This site on SirA, the sporulation inhibitor of replication protein from Bacillaceae, posed a problem of mixed chemistry. Its helices presented aromatic and aliphatic side chains among charges of both signs, so a binder had to cover greasy surface while accommodating the polar groups around it.

Target sequence: MRHYYVYLIEEEFASHYFGKEAKIFDLIRHYQWTSVYDGSYNVLERQVQYISRDIPSRQIHELLTGYLSLRKGYRQVGHLHRIVLSGEIGQATLMIKERYIEIDAQGSFEAETIFFEILRKLDPCFLAMDFQSQRFGWLNPISERKFV

Starting minibinder, 94 residues: MTMRPTLSRFVAAVLEDEPDRRTAIRFLGDRGEEVELELSPEANAALVARVRADPELRALARRVAAGDPEAARALGRRLWILVDEVEEEQRRRR

The predicted pose of the binder on its target:
């Protein structure tokens, strides 16, 4: 079972933290795992808001539907997008929230990779984070830092 | 509510050559959100020194002292980025 939070990071911070993504990961994990009743919740929320952008929901829904509408095993119900791979060897569901995209996946890794490959076409600054397995990475790994 | 006192005191420390040992710097983000940058007193002192030593950042601090809200947002962004470097340097010196 894999659970991803995908945030869209502000371009300047994405550029600055290239190679230092653990700092963004740690902040957002702290925020996501902090109780709304904790005194630090509002501080963390504003810090995450500061380094990230709103999710362009309409554009993402259109992009996903455009690439996936004819794919066998794909379904959209409202704001939920689901892929089931042939032979049920893997599946992933994607839900768009205001500040992040949530993806649940199980079985073959290919299931969520289909979503990642589409999202990376829209913007280079999507950062996917799996807090449980402590893995994270840019959906578009092209580094602009090496040309500076 | 405006989060002016903490950034103003940081700027005063930069321009007036005073130490600042607060554990937080508060400023307004680009969309008006109140942002709190947490740091150790040692990191804060090092951050003051770093800003003072950089002519561009010192000029930005002078604009903040003059009440320029765009400068305040720009300085906040630079401090957010710099604190990581300063804290890493402090850990290496131990």
């Amino acid at each position: 079972m894999r659970h991803y939070y995908v945030y869209l990071i502000e371009e300047e911070f994405a550029s600055h933290y290239f190679g230092k993504e653990a700092k963004i990961f740690d902040l957002i994990r702290h925020y996501q795992w902090t109780s709304v009743y904790d005194g630090s919740y509002n501080v963390l929320e504003r810090q995450v808001q500061y380094i990230s952008r709103d999710i362009p929901s309409r554009q993402i829904h259109e992009l996903l539907t455009g690439y996936l509408s004819l794919r066998k095993g794909y379904r959209q119900v409202g704001h939920l997008h689901r892929i089931v791979l042939s032979g049920e060897i893997g599946q992933a569901t994607l839900m768009i929230k205001e500040r992040y995209i949530e993806i649940d996946a199980q079985g073959s890794f290919e299931a969520e990779t289909i979503f990642f490959e589409i999202l990376r076409k829209l913007d280079p600054c999507f950062l996917a984070m799996d807090f449980q397995s402590q893995r994270f990475g840019w959906l578009n790994p092209i580094s602009e830092r090496k040309f500076v | 509510m405006t989060m002016r006192p903490t950034l103003s005191r940081f700027v005063a420390a930069v321009l007036e050559d005073e130490p600042d040992r607060r554990t937080a710097i508060r400023f307004l983000g680009d969309r008006g959100e109140e942002v709190e940058l947490e740091l150790s007193p040692e990191a804060n002192a090092a951050l003051v020194a770093r800003v003072r030593a950089d002519p561009e950042l010192r000029a930005l601090a002078r604009r903040v002292a003059a009440g320029d809200p765009e400068a305040a947002r720009a300085l906040g962004r630079r401090l957010w980025i710099l604190v990581d470097e300063v804290e890493e340097e402090q850990r290496r010196r131990r």

Every structure and binding effect here was computed, so treat them as plausible estimates rather than measurements.

In the starting model, the binder's fourth helix set Arg77, Trp80, Ile81 and Asp84 against the target's helices. Binder strand residues Phe27, Glu33 and Val35 gathered around target Tyr50, and the binder's Arg31 reached from a loop to target Glu10. A script chose the swaps, all in the binder, and applied each set to the running best.

## Round 1

Where p.Gly29Asp, p.Asn44His, p.Ala49Arg and p.Trp80Phe were made, predicted affinity slipped. Binder Trp80 had nestled among target Phe13, Tyr17, Leu27, Gln47, Tyr50 and Ile51, hydrogen bonding to Tyr17. Phenylalanine, smaller and without the indole NH, lost Tyr17 and Leu27.

Binder Asp29 leaned on target Tyr50, while nearby binder Arg31 lost its salt bridge to target Glu10 and its hydrogen bond to the Ser52 backbone. Binder positions 44 and 49 made no lasting contact. Either set of losses could have caused the drop, and the starting design was kept.

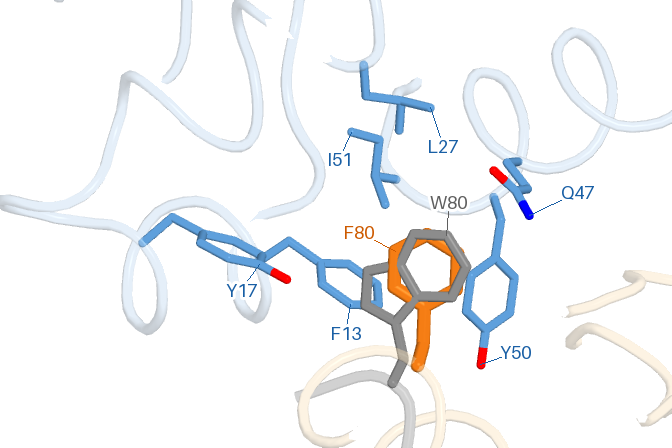
The p.Trp80Phe swap, old side chain gray and new orange, with target Phe13, Tyr17, Leu27 and Tyr50 in blue. Throughout, dashed lines are the polar contacts of just the one model drawn; some don't hold up in repeat predictions, and the text doesn't count them.

## Round 2

Benchmarked against the running best, the variant with p.Gly29His, p.Arg31Phe and p.Trp80Arg ranked far lower for predicted binding and was dropped. It could not be placed reliably on the target, so any explanation rested on the old contacts. Arginine at 80 probably brought charge into a largely hydrophobic pocket, while a phenyl ring at 31 could not hydrogen bond to the backbone of target Gln49 and Ser52.

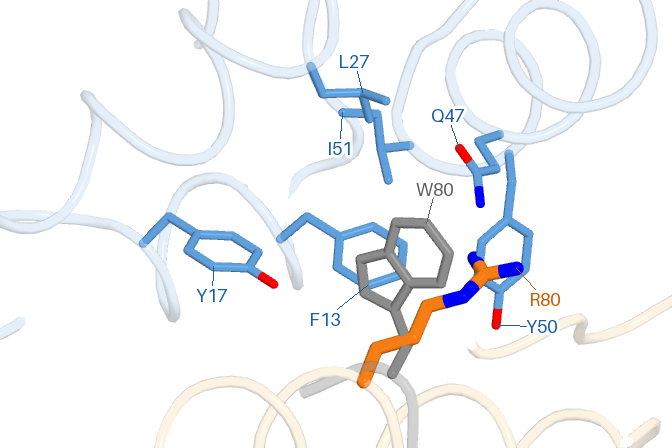
The p.Trp80Arg swap overlaid on the earlier pose, with target Phe13, Tyr17 and Tyr50.

## Round 3

Binding was evaluated for p.Phe27Ile, p.Gly29Phe and p.Arg31Tyr, which together hurt it badly in the prediction and were discarded. No trustworthy complex emerged. The set removed a ring that had rested on target Tyr50, added bulk where glycine had only grazed that residue, and took away the charge paired with target Glu10. Retaining binder Trp80 was evidently not enough.

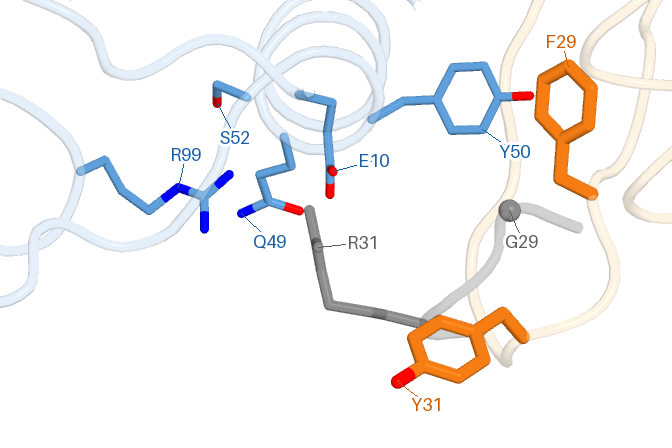
The p.Arg31Tyr and p.Gly29Phe swaps overlaid on the earlier pose, with target Glu10, Tyr50 and Ser52.

## Round 4

Carrying p.Asp30Trp, p.Val35Thr and p.Ile81Met, the modelled complex appeared much less stable than the running best, and its geometry was uncertain. Threonine put a hydroxyl where valine had met target Tyr50, and flexible methionine replaced a branched contact with target Glu12, Phe13 and His16. Either might have loosened the packing, as might the bulky new tryptophan. None was kept.

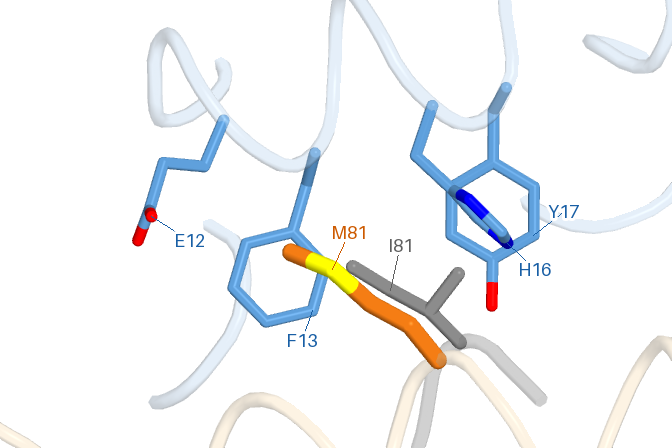
The p.Ile81Met swap beside target Glu12, Phe13, His16 and Tyr17.

## Round 5

With p.Glu33Ile, p.Gly76Met and p.Arg77Lys in place, computed affinity fell steeply, leaving the running best unchanged. Binder Arg77 had lain against target Glu12 and Phe13, forming a salt bridge with the former. Lysine kept the charge but lacked the flat guanidinium group, and methionine at 76 may have crowded target Tyr50. Without a dependable pose, both ideas remained guesses.

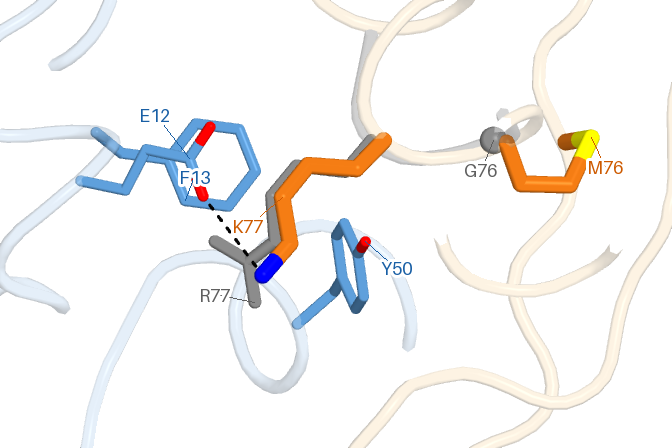
The p.Arg77Lys and p.Gly76Met swaps near target Glu12, Phe13 and Tyr50.

## Round 6

Compared with the running best, the p.Phe27Leu, p.Arg31His and p.Trp80Met variant ranked far lower for expected binding and was set aside, its placement unresolved. Leucine and methionine were still hydrophobic, but neither offered target Tyr50 an aromatic ring. Histidine, shorter than arginine and mostly neutral, was probably also a poor partner for target Glu10.

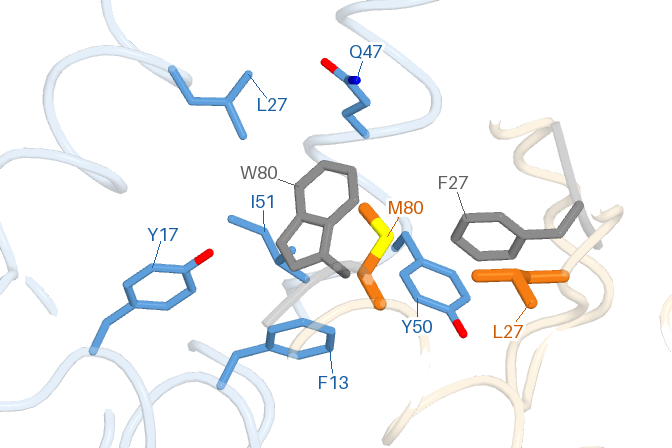
The p.Trp80Met and p.Phe27Leu swaps with target Phe13, Tyr17 and Tyr50.

## Round 7

Binding was modelled for p.Gly29Asp, p.Arg31Asp, p.Trp80Gln and p.Asp84Arg, which weakened it severely and were rejected. No clear arrangement was found, but repulsion was a plausible factor: binder position 31 turned negative near target Glu10, and binder position 84 turned positive near target Lys23. Glutamine also gave up the broad nonpolar face of the indole.

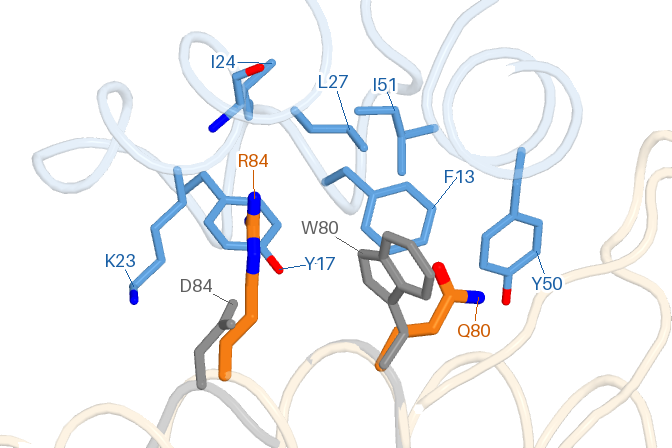
The p.Trp80Gln and p.Asp84Arg swaps overlaid on the earlier pose, with target Tyr17, Lys23 and Tyr50.

## Round 8

Bearing p.Glu33Gln, p.Glu36Met, p.Arg73Met and p.Trp80Thr, the predicted complex looked far less stable than the running best, which stood. The binder's position was unreliable. Threonine was probably too small to span the pocket between target Phe13 and Tyr50, although replacing binder Glu36, which had touched target Val43, could also have mattered.

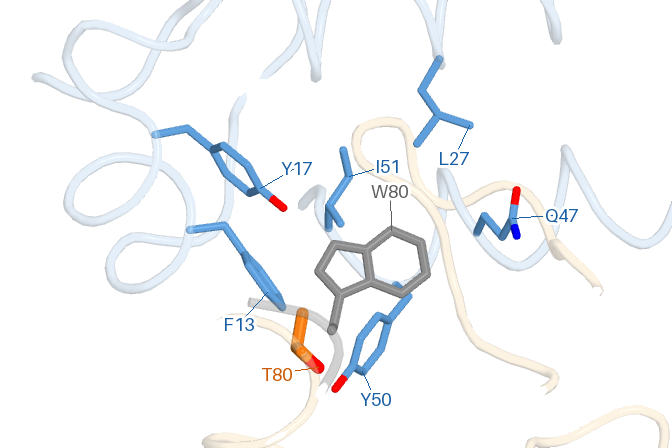
The p.Trp80Thr swap overlaid on the earlier pose, with target Phe13, Tyr17 and Tyr50.

## Round 9

Where p.Pro19Gln, p.Arg31Gly, p.Asn44His and p.Ala74Glu were introduced, predicted affinity plunged, no convincing pose remained, and the set was dropped. Of the replaced binder residues, only Arg31 had consistently touched the target. That made it the leading suspect, since glycine removed its side chain and could have slackened the loop, but indirect effects of the other swaps were possible.

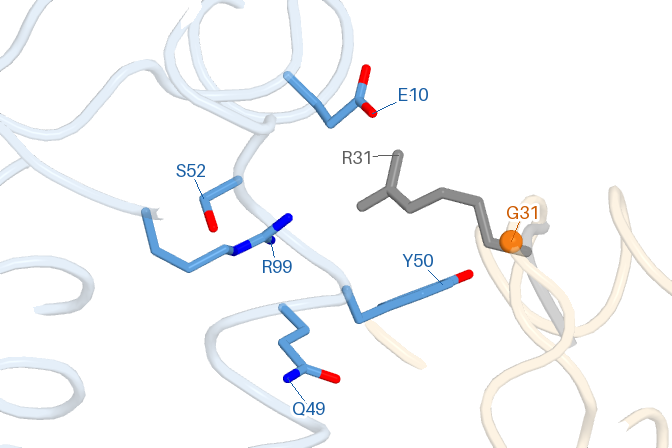
The p.Arg31Gly swap with target Glu10, Gln49, Tyr50, Ser52 and Arg99.

## Round 10

Set against the running best, the p.Glu34Pro, p.Trp80Leu and p.Ile81Ala variant ranked much lower for computed binding and went no further. Its contacts could not be read with confidence. Shrinking both helix residues probably left target Phe13 poorly covered, while proline, lacking a backbone NH, may have disturbed the binder's second strand.

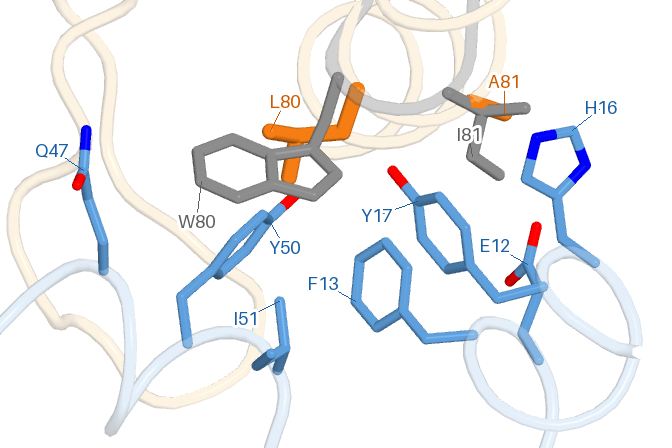
The p.Trp80Leu and p.Ile81Ala swaps overlaid on the earlier pose, with target Phe13, His16 and Tyr50.

## Round 11

Binding was assessed for p.Glu33Ile, p.Ala49Arg and p.Ile81Phe, which were predicted to help it, and this variant became the running best. Binder Glu33 had touched only target Tyr50, whereas isoleucine also reached Arg46 and Gln49, plausibly suiting the nonpolar stretches of those side chains. Binder Phe81 kept the same target neighbours, Glu12, Phe13 and His16, but offered them a broader, aromatic surface.

Binder Arg31 also gained a hydrogen bond to the target's Tyr50 backbone, while binder Arg49 found no stable partner. No swap could take sole credit. Notably, p.Glu33Ile had also appeared in round 5, so a losing set did not condemn each of its members.

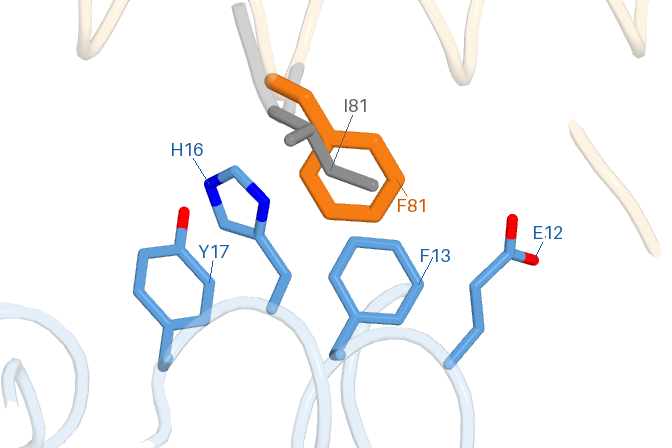
The p.Ile81Phe swap beside target Glu12, Phe13, His16 and Tyr17.

## Round 12

Carrying p.Phe27Trp, p.Glu38Gln and p.Ala74Arg, the modelled complex appeared more stable than the running best, and all three swaps were carried forward. Binder Trp27 rested on target Tyr50 as phenylalanine had, perhaps covering it more fully. The other two swaps made the binder more positive without engaging the target. With the partners unchanged, the contacts did not settle the cause.

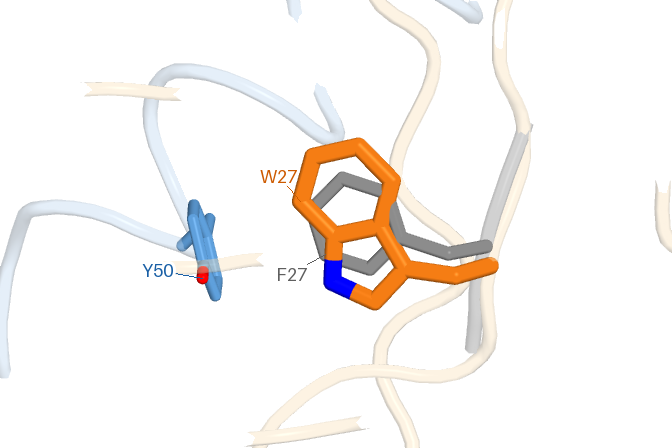
The p.Phe27Trp swap next to target Tyr50.

## Round 13

Once p.Leu37Pro, p.Arg73Met and p.Phe81Leu were made, expected affinity dropped sharply, and the variant was discarded without a credible pose. Leucine removed the ring facing target Phe13 and His16. Binder Leu37 and Arg73 had only brushed the target, but a proline in the strand could have distorted neighbouring Glu36, whose backbone had hydrogen bonded to target Gln47.

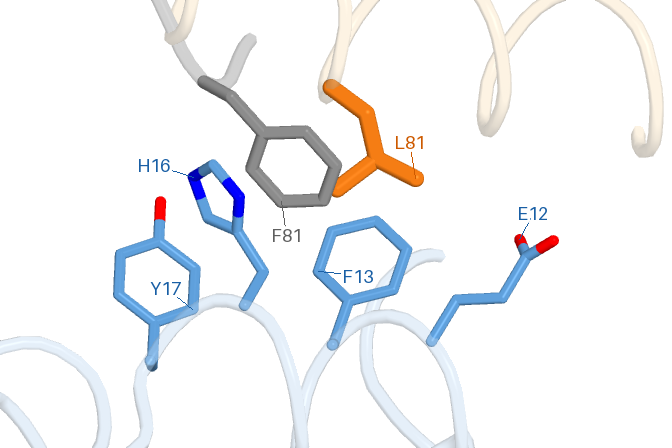
The p.Phe81Leu swap with target Glu12, Phe13, His16 and Tyr17.

## Round 14

Benchmarked against the running best, the p.Trp27Ile, p.Glu36Leu, p.Trp80Gln and p.Phe81Pro variant ranked far lower for predicted binding and was not kept. How it sat on the target was unclear. It lacked the rings that had covered target Tyr50, Phe13 and His16, and proline probably disrupted the binder's fourth helix as well.

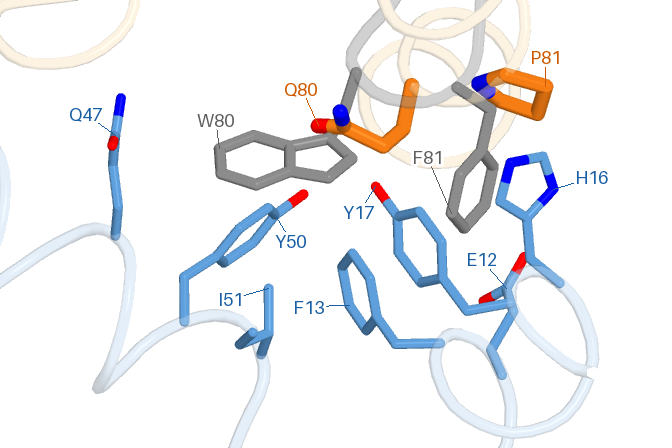
The p.Trp80Gln and p.Phe81Pro swaps overlaid on the earlier pose, with target Phe13, His16 and Tyr50.

## Round 15

Binding was computed for p.Arg31Asp, p.Trp80Leu and p.Phe81Ala, which hurt it greatly, so the running best held. The model offered no firm placement. Aspartate would have faced target Glu10 with a like charge and could not donate arginine's hydrogen bonds to the target backbone. The smaller helix residues presumably left gaps around target Phe13, and leucine had no donor for target Tyr17.

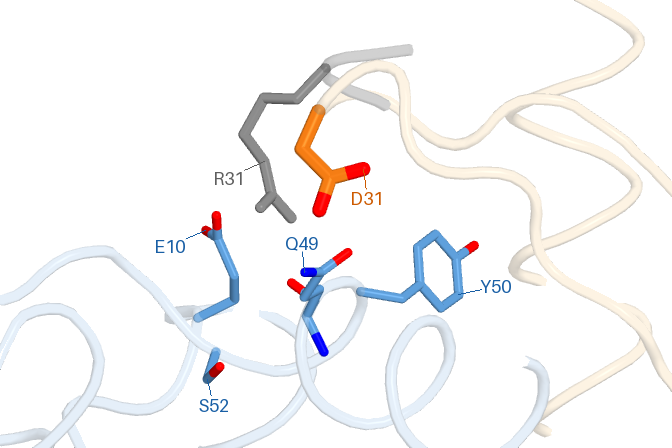
The p.Arg31Asp swap overlaid on the earlier pose, with target Glu10, Gln49, Tyr50 and Ser52.

## Round 16

With p.Asn44Tyr, p.Glu70Ala, p.Val83Leu and p.Arg91Ala, the predicted complex appeared more stable than the running best and replaced it. Binder Arg91 had held a positive charge close to target Lys23. Alanine removed that charge, and binder Glu88 now formed a salt bridge with the lysine. Trading repulsion for attraction was the likeliest explanation, though the other swaps, none in steady contact with the target, may have helped through the binder's fold.

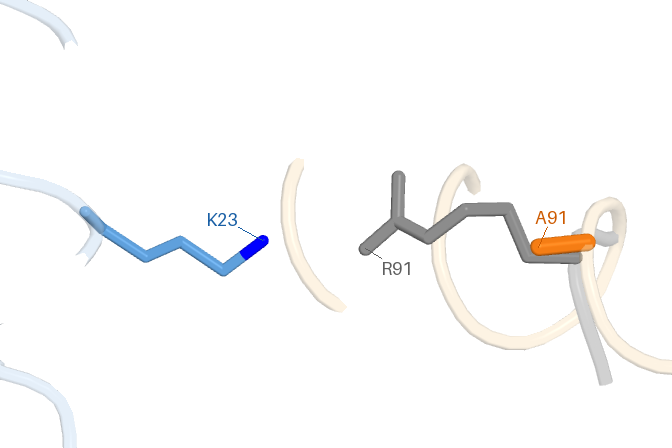
The p.Arg91Ala swap near target Lys23.

## The overall best

The round 16 design was the overall best and ranked far above the start for predicted binding. It combined the swaps from rounds 11, 12 and 16.

Final sequence: MTMRPTLSRFVAAVLEDEPDRRTAIRWLGDRGIEVELQLSPEAYAALVRRVRADPELRALARRVAAGDPAAARRLGRRLWFLLDEVEEEQARRR

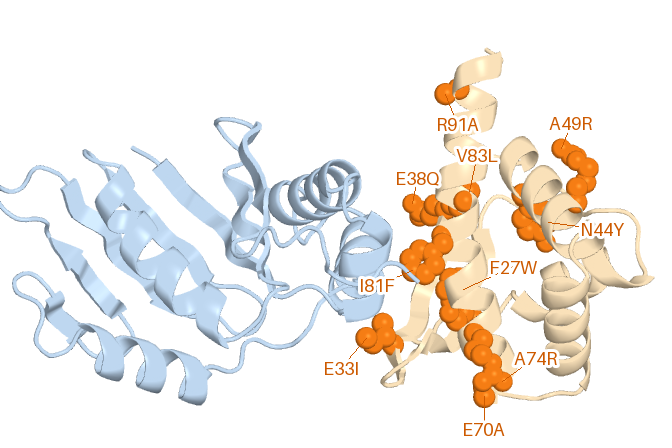
The whole final complex, with the target pale blue, the binder pale orange and side chains that differ from the start as orange spheres.

## What SirA wanted from a binder

The predictions favored an aromatic pair on the binder's fourth helix. Trp80 filled the pocket lined by target Phe13, Leu27, Gln47, Tyr50 and Ile51 while hydrogen bonding to Tyr17, and binder Phe81 covered target Glu12, Phe13 and His16. On the strands, they favored hydrophobic binder residues Trp27, Ile33 and Val35 around target Tyr50, with the backbone of binder Glu36 available to target Gln47.

Around that core, the preferred design paired binder Arg77 with target Glu12, binder Asp84 with target Tyr17, and binder Glu88 with target Lys23. Binder Arg31 held the backbone of target Gln49, Tyr50 and Ser52. Its salt bridge to target Glu10 was absent from the final model and it remained near target Arg99, so its value may have lain more in hydrogen bonding than in charge.

The predictions disfavored every set that replaced binder Trp80 or Arg31, shrank position 81, or put proline into the contacting strand or helix. Positive charge near target Lys23 also looked worth avoiding. Because the swaps always came in groups, these were patterns across variants, with no single position tested alone.